Seventeen is not needed to follow this: how an antibody Fv meets a DUF6455 protein

The starting design is an antibody Fv, a heavy and a light variable domain, with no convincingly defined position on its target, a DUF6455 domain-containing protein from Yoonia sediminilitoris. Every complex here is a computer model, and every binding outcome is a prediction drawn from those models.

Target sequence: MKPMGEPRKHYWQVLKMANATGTPLQAAFEDGDLGSADFADLITKCQRCPQPEKCSVILDRVRKLPDTPDFCPNRETYARLRRQA

Starting design: VH: EVQLQESGPSLVKPSQTLSLTCSVTGDSITAADWSWIRKFPGNKLEYMGYIDYSGDADYHPSLKSRISITRDTSKNQYYLQLNSVTTEDTATYYCASFSGEVWGAGTTVTVSS VL: DIVLTQSPATLSVTPGDSVSLSCRASQSVDFDLHWYQQKSHESPRLLIKYASFLLSGIPSRFSGSGSGTDFTLSINSVETEDFGMYFCQQSKSDPWTFGGGTKLEIK

Predicted complex (target, then binder):
């Protein structure tokens, strides 16, 4: 199931950042650690990102990041999901 | 704007070392991760490994004992070295950006006596 | 290693037909599945990343769907420039792997 429409760009930004930081979004969703409302919240928070262009530049260049950038509004959620995995 | 170009020999003898160069223009090689990928006869693609923005490399496990990926930041180039080649290493070799959005034209290498 | 199985191996069509290409992963790759096109004597060209994100400059007749283990690349009304090889690639697990490809050819 994939969200469509207006948040499409931020859906992909969420997935890319999770992948780069080693955050197991799909597994968290399947295990119940991340519900549908939680996933929608990740996208909504990403839409309010203060530096979306900087985020895009970072994610297009490297496979891995040492941690989620400080400006990312989902930083704490990604860290929590990594700890629970 | 970012361009990659492979260079190196088109023919290598078995047991020798295959050495290829990827020249990068339009971006600094220290600003991204960079890959080597090869395509065998019969259209099989293999991700060989990459060198990250800090200069550390990681390799496909089946190649790890004989592969080396390095770079020279002053020339904006990165390199593939594959030791002890056999005819099974005959392939078209590509350099590519991490994202897969930019590829070199590819260079065909034949391993034959 | 995650094995990506593409089917069919060859798909023969007339321009104007709509087609679907399948990629099945041996274990879940979540959304980390990407589609490439490679025409004769050209380098691979990334069409779609993360299952369904169409890259800028790729015609809208291409689309992707799926998650987990089952993925589809669709081409609505094939054009003559679309003939060639199509590969899926996963970036979920090391080593990254490619499918065996589907050849799209003119009937």
């Amino acid at each position: 199931m994939k969200p469509m429409g207006e948040p499409r760009k931020h859906y992909w930004q969420v997935l890319k950042m999770a992948n780069a930081t080693g955050t197991p979004l799909q597994a968290a969703f399947e295990d119940g650690d991340l519900g549908s409302a939680d996933f929608a919240d990740l996208i909504t928070k990403c839409q309010r990102c203060p530096q979306p262009e900087k985020c895009s530049v970072i994610l297009d260049r490297v496979r891995k990041l040492p941690d989620t950038p400080d400006f990312c509004p989902n930083r704490e959620t990604y860290a929590r999901l990594r700890r629970q995995a | 704007e970012v361009q990659l170009q492979e260079s190196g020999p088109s023919l290598v003898k078995p047991s020798q070392t295959l050495s290829l160069t990827c020249s990068v223009t339009g971006d600094s090689i220290t600003a991204a991760d960079w890959s080597w990928i090869r395509k065998f006869p019969g259209n099989k693609l293999e991700y060989m490994g990459y060198i990250d923005y800090s200069g550390d490399a990681d390799y496909h496990p089946s190649l790890k004992s004989r592969i080396s990926i390095t770079r020279d930041t002053s020339k904006n180039q990165y390199y593939l070295q594959l030791n002890s080649v056999t005819t099974e290493d005959t392939a078209t070799y590509y350099c590519a950006s991490f994202s897969g959005e930019v590829w070199g034209a590819g260079t065909t290498v034949t391993v034959s006596s | 290693d995650i094995v990506l199985t593409q089917s069919p191996a060859t798909l023969s069509v007339t321009p104007g037909d709509s087609v679907s290409l399948s990629c099945r992963a041996s274990q879940s790759v979540d959304f980390d599945l990407h589609w490439y096109q490679q025409k004769s004597h050209e380098s691979p060209r990334l069409l779609i990343k993360y299952a369904s994100f169409l890259l800028s400059g790729i015609p809208s007749r291409f689309s992707g769907s799926g998650s987990g283990t089952d993925f589809t690349l669709s081409i609505n009304s094939v054009e003559t420039e679309d003939f060639g090889m199509y590969f899926c690639q996963q970036s979920k697990s090391d080593p990254w792997t490619f499918g065996g490809g589907t050849k799209l050819e003119i009937k």

Numbering runs sequentially along each chain, without an antibody numbering scheme. Binder residues are marked heavy or light, and unmarked residues belong to the target. Each design is made from, and compared with, the template, meaning the best design so far.

At first look, light D94->Y seems to hurt predicted binding. It replaces an acid in CDR-L3 with a large aromatic ring. Neither version settles on the target, so no contact explains the loss, and the aspartate stays.

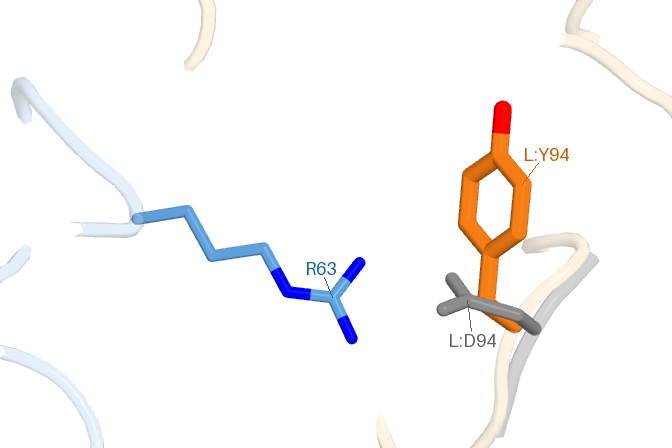
Light D94->Y near target R63, with the old binder laid onto the new pose; in close-ups the old side chain is gray, the new one orange and target residues blue. These views use one predicted model apiece and draw its polar contacts as dashes; only those that persist from model to model count as bonds in the text.

Light S52->T is expected to leave the complex about as strong as before. The threonine adds a methyl group in CDR-L2 and only grazes R8, apparently too little to matter. The swap is not kept.

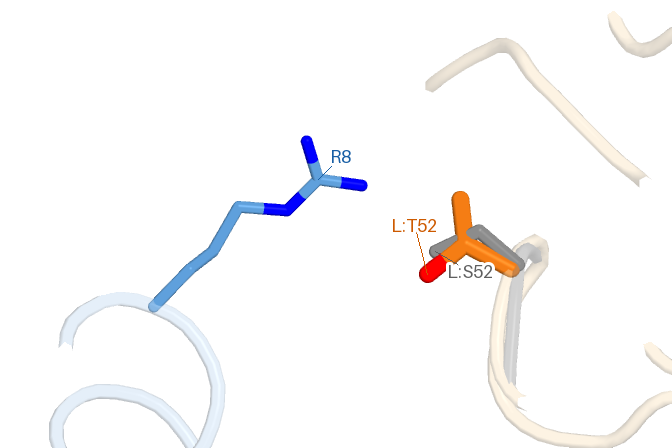
Light S52->T near target R8, with the old binder laid onto the new pose.

With light F31->G/light F53->V, the predicted interface is likely on a par with the template's. Removing aromatic rings from CDR-L1 and CDR-L2 leaves the Fv still without a defined position, so we learn little about what either ring could do once docked. Both stay.

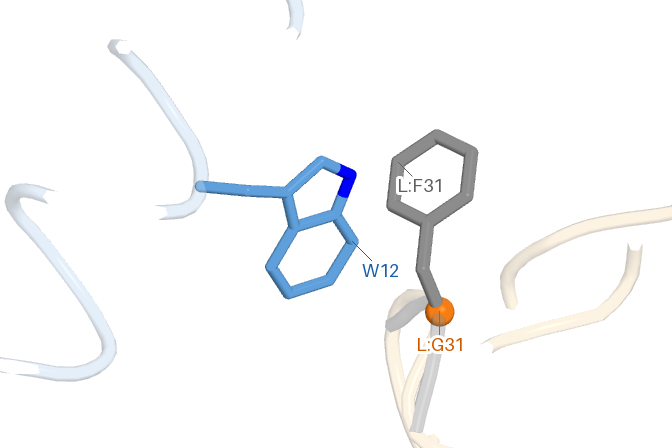
Light F31->G near target W12, with the old binder laid onto the new pose.

Heavy S99->N/light F53->Y seems to help predicted binding a great deal. The Fv now takes up a definite position. Light Y53 in CDR-L2 lies against W12, an aromatic partner that suits a tyrosine, while heavy N99 in CDR-H3 just brushes D60. The swaps arrive together, so neither can claim the credit, and both go into the template.

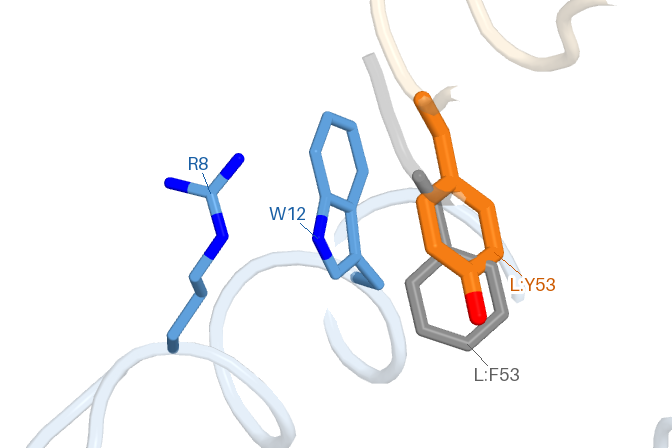
Light F53->Y with target R8 and W12.

Heavy Y50->W is expected to strengthen the complex. Both rings at this CDR-H2 position rest against R63, and with tryptophan present, heavy D58 gains a salt bridge to the same arginine. My reading is that the broader indole supports the arginine better and helps hold it near the acid. This design becomes the template.

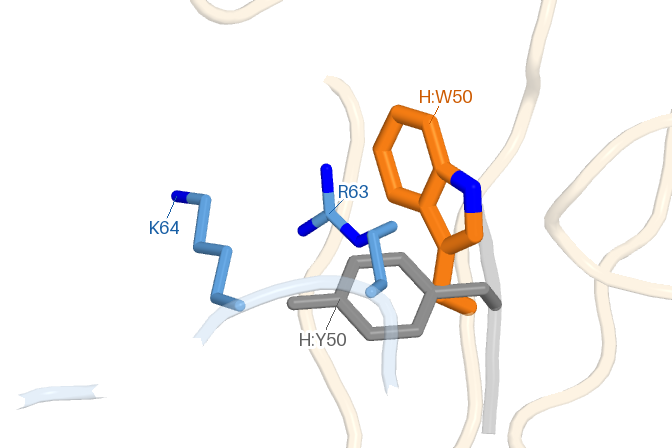
Heavy Y50->W with target R63 and K64.

The modelled interface for heavy D33->G/light D30->L is likely far worse than the template's. Heavy D33 in CDR-H1 had paired backbone to backbone with R61, leaned on V62 and R63, and hydrogen-bonded to the R63 backbone. Light D30 in CDR-L1 had rested on P24 and Q26 and bonded to the backbone of L25 and Q26. Neither replacement has a polar side chain, and the docking becomes uncertain. Either loss could be responsible, and both acids stay.

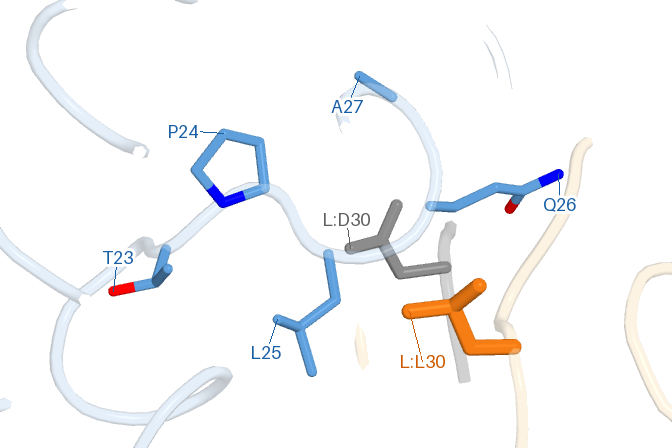
Light D30->L with target T23, P24, L25, Q26 and A27.

Heavy A31->G/light D32->N seems to hurt predicted binding. Heavy A31 in CDR-H1 hardly reached R61, whereas the glycine backbone hydrogen-bonds to it, and heavy D27 adds a salt bridge there. Light N32 in CDR-L1 keeps the aspartate's packing and hydrogen bond with N19. The contacts therefore don't explain the decline. A looser loop or a weaker, uncharged hydrogen bond is possible, and the pair is dropped.

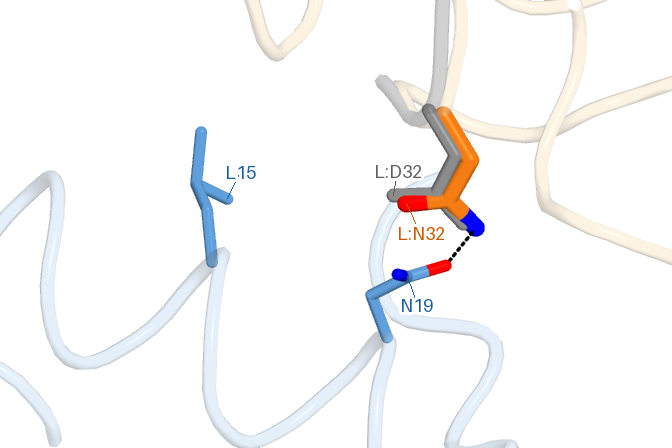
Light D32->N with target L15 and N19.

Heavy D33->T on its own is expected to weaken the complex greatly. The aspartate's hold on R61 through R63 gives way to no reliable placement at all. Threonine can hydrogen-bond, but it is branched and uncharged, so I infer that this spot needs the shape and charge of a carboxylate beside the basic loop. The template stands.

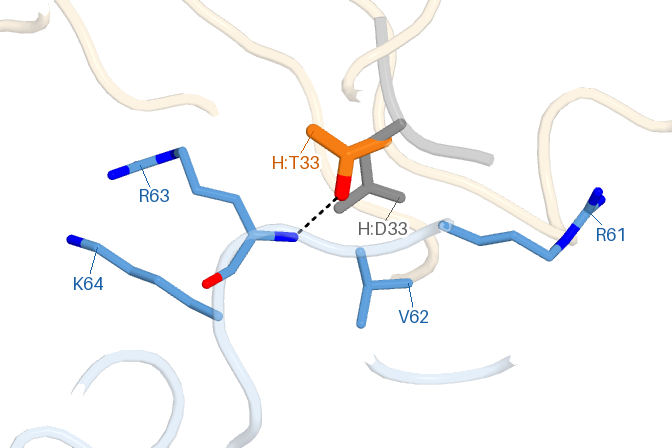
Heavy D33->T with target R61, V62, R63 and K64.

For light D30->N, the predicted interface is likely equal to the template's. Asparagine still sits on P24 and Q26, and bonds to the backbone of A27 in place of L25 and Q26. A small side chain able to bond to the start of this helix appears sufficient, charged or not. With nothing gained, the aspartate stays.

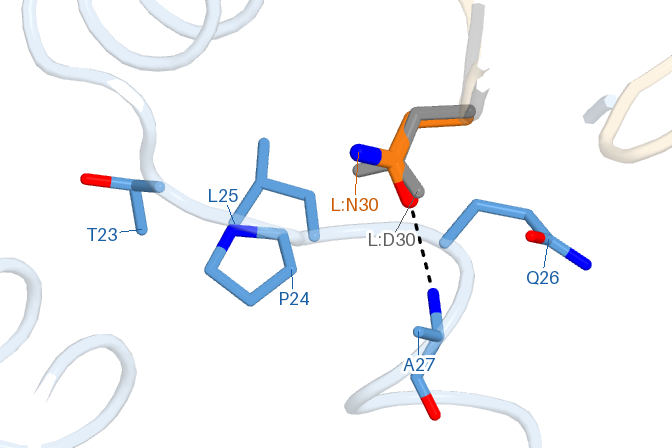
Light D30->N with target T23, P24, L25, Q26 and A27.

Light D94->I seems to hurt predicted binding badly. In the docked template this aspartate forms salt bridges with both R63 and K64. Isoleucine offers those charges nothing, which plausibly explains why the Fv loses its defined position. The swap is discarded.

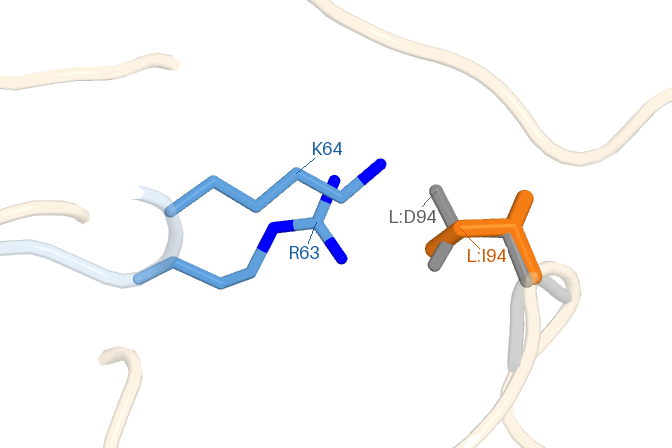
Light D94->I with target R63 and K64, the variant laid onto the earlier design's pose.

Heavy F98->D/light D32->Y is expected to weaken the complex sharply. Heavy F98 in CDR-H3 had covered D60 through R63, while the aspartate makes only a salt bridge to R63. Light Y32 loses the N19 hydrogen bond and merely skims L15, K16 and N19. The Fv shifts, gaining polar contacts through heavy D27, Y47 and N99, but heavy D33 no longer packs on R63, and the bonds from heavy D58 to R63 and light S28 to Q26 break. The new contacts apparently cannot make up for the lost fit. Neither swap is kept, and the blame cannot be divided.

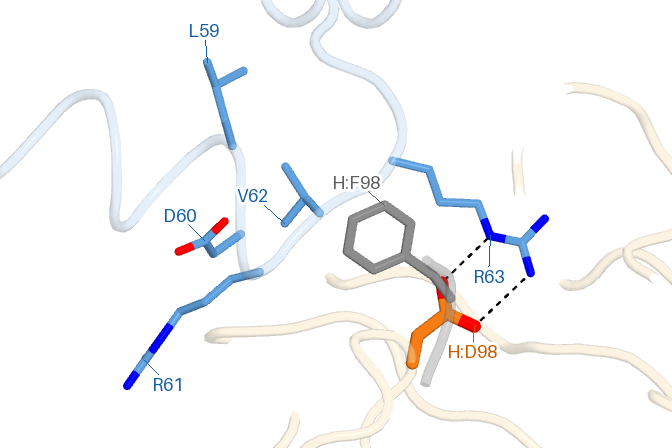
Heavy F98->D with target L59, D60, R61, V62 and R63.

The modelled interface for heavy A31->D/heavy F98->W is likely much worse than the template's. Locally it looks richer: tryptophan covers the same stretch as phenylalanine and bonds to the D60 and R61 backbone, while the heavy D31 backbone and heavy D27 both engage R61. Across the interface, though, light S28 lets go of Q26 and light D30 of P24. Perhaps the heavy chain's gains pull the light chain out of place, but neither swap is isolated. Both are dropped.

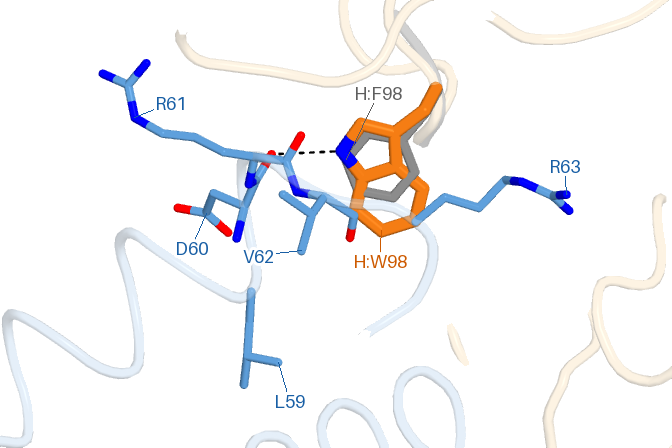
Heavy F98->W with target L59, D60, R61, V62 and R63.

Heavy F98->S alone seems to hurt predicted binding severely. Serine touches only R63, where the ring spanned D60 through R63, and a new hydrogen bond from heavy N99 to the D60 backbone does not compensate. This is the cleanest evidence that the position needs a broad nonpolar face. Phenylalanine stays.

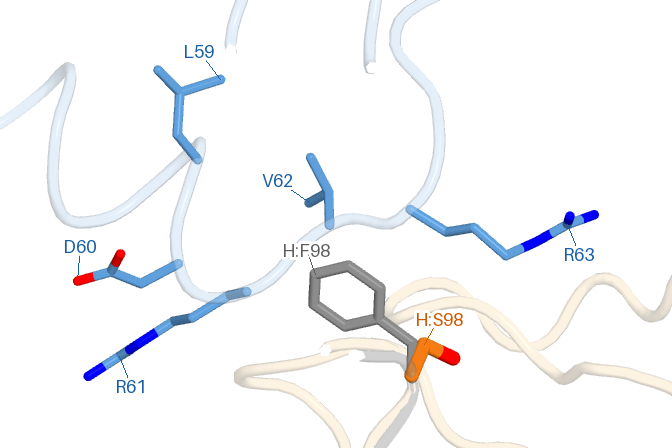
Heavy F98->S with target L59, D60, R61, V62 and R63.

Light D94->S is also expected to weaken the complex greatly. The salt bridges to R63 and K64 go, and the placement becomes uncertain. Since small, polar serine fails along with isoleucine and tyrosine, the negative charge is probably what matters. The template is unchanged.

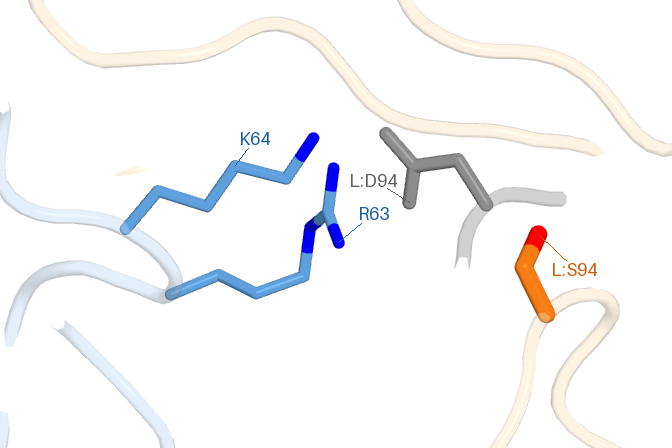
Light D94->S with target R63 and K64.

With light S28->G, the predicted interface is likely better than the template's. This CDR-L1 serine had hydrogen-bonded to Q26, and glycine makes no lasting contact, so the contacts don't account for the gain. Glycine may let the loop settle more comfortably. This design becomes the template.

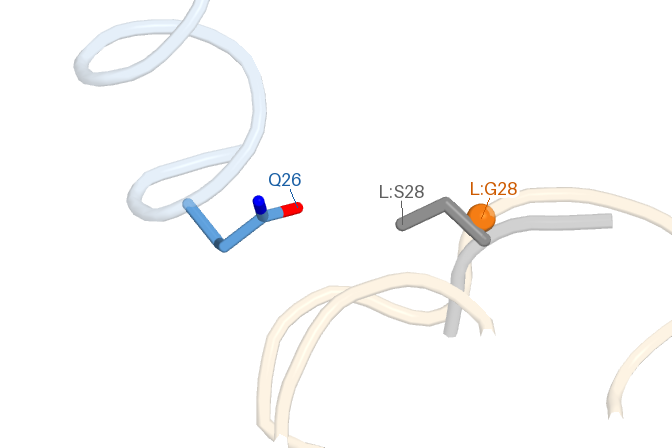
Light S28->G with target Q26.

Light S52->I seems to hurt predicted binding considerably. Serine only grazed W12, while isoleucine presses against it. Heavy D27, A31 and N99 gain polar contacts with R61 and D60, but light D30 loses P24 and its A27 hydrogen bond, and light F31 leaves Q26. I suspect the bulk levers CDR-L1 away. The smaller threonine was neutral, though that was before the Fv had a settled position. Serine stays.

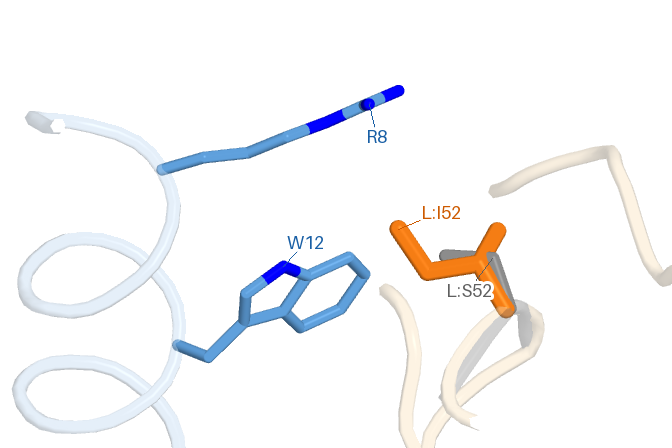
Light S52->I with target R8 and W12, the old binder laid onto the new pose.

Heavy D33->L/light Y50->W is expected to weaken the complex greatly. Light Y50 in CDR-L2 had lain along W12, L15, K16 and N19, and heavy D33 had held R61 through R63. With both replaced, no dependable docking remains. Tryptophan might crowd the helix, but heavy D33 has already proved sensitive alone, so the light swap cannot be judged separately. Neither is kept.

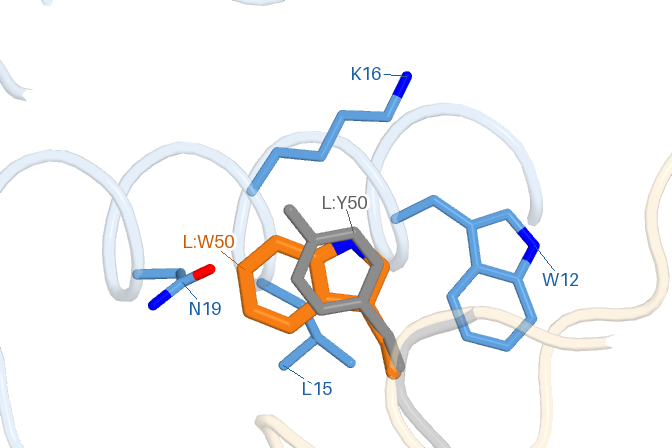
Light Y50->W with target W12, L15, K16 and N19, the variant laid onto the earlier design's pose.

The best design overall carries heavy Y50->W/heavy S99->N/light S28->G/light F53->Y. Its interface is confidently modelled, and it is predicted to bind far better than the start.

Final design: VH: EVQLQESGPSLVKPSQTLSLTCSVTGDSITAADWSWIRKFPGNKLEYMGWIDYSGDADYHPSLKSRISITRDTSKNQYYLQLNSVTTEDTATYYCASFNGEVWGAGTTVTVSS VL: DIVLTQSPATLSVTPGDSVSLSCRASQGVDFDLHWYQQKSHESPRLLIKYASYLLSGIPSRFSGSGSGTDFTLSINSVETEDFGMYFCQQSKSDPWTFGGGTKLEIK

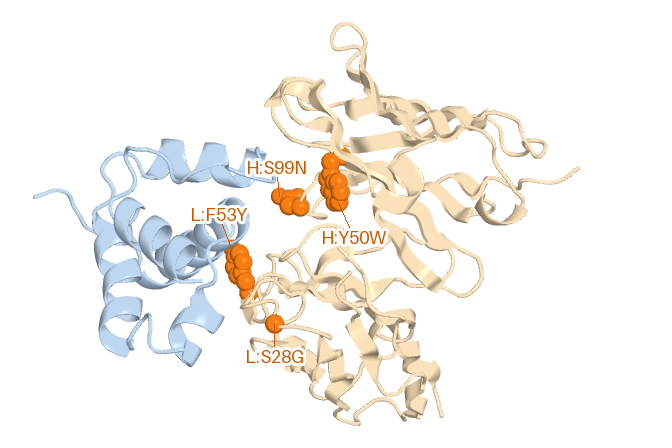
The whole final complex, with the target pale blue, the binder pale orange and side chains that differ from the start as orange spheres.

The predictions favor a binder that holds two patches at once. The first is the helix end and loop from D60 to K64, centered on R63. It wants aromatic surfaces from heavy F98, heavy W50 and light W96, with heavy Y53 against R61 and V62. It also wants acids: heavy D33 at the backbone, heavy D58 at R63, and light D94 at R63 and K64.

The second patch runs from W12 to A27. Light Y50 and Y53 lie on the W12 helix, light F31 meets L15, Q26 and F39, and light D32 and S91 hydrogen-bond to N19. Light position 30 accepts aspartate or asparagine, and light 28 does better as glycine. Several of these contacts were never tested singly, and the like-charge approach of light framework K49 to K16 was not tested at all.

The models argue against replacing heavy D33 or light D94, shrinking heavy F98, or putting bulk at light 52. They also give no reason to chase extra bonds to R61: every design that gains the heavy D27 salt bridge there is predicted to bind worse, usually while CDR-L1 loses part of its grip.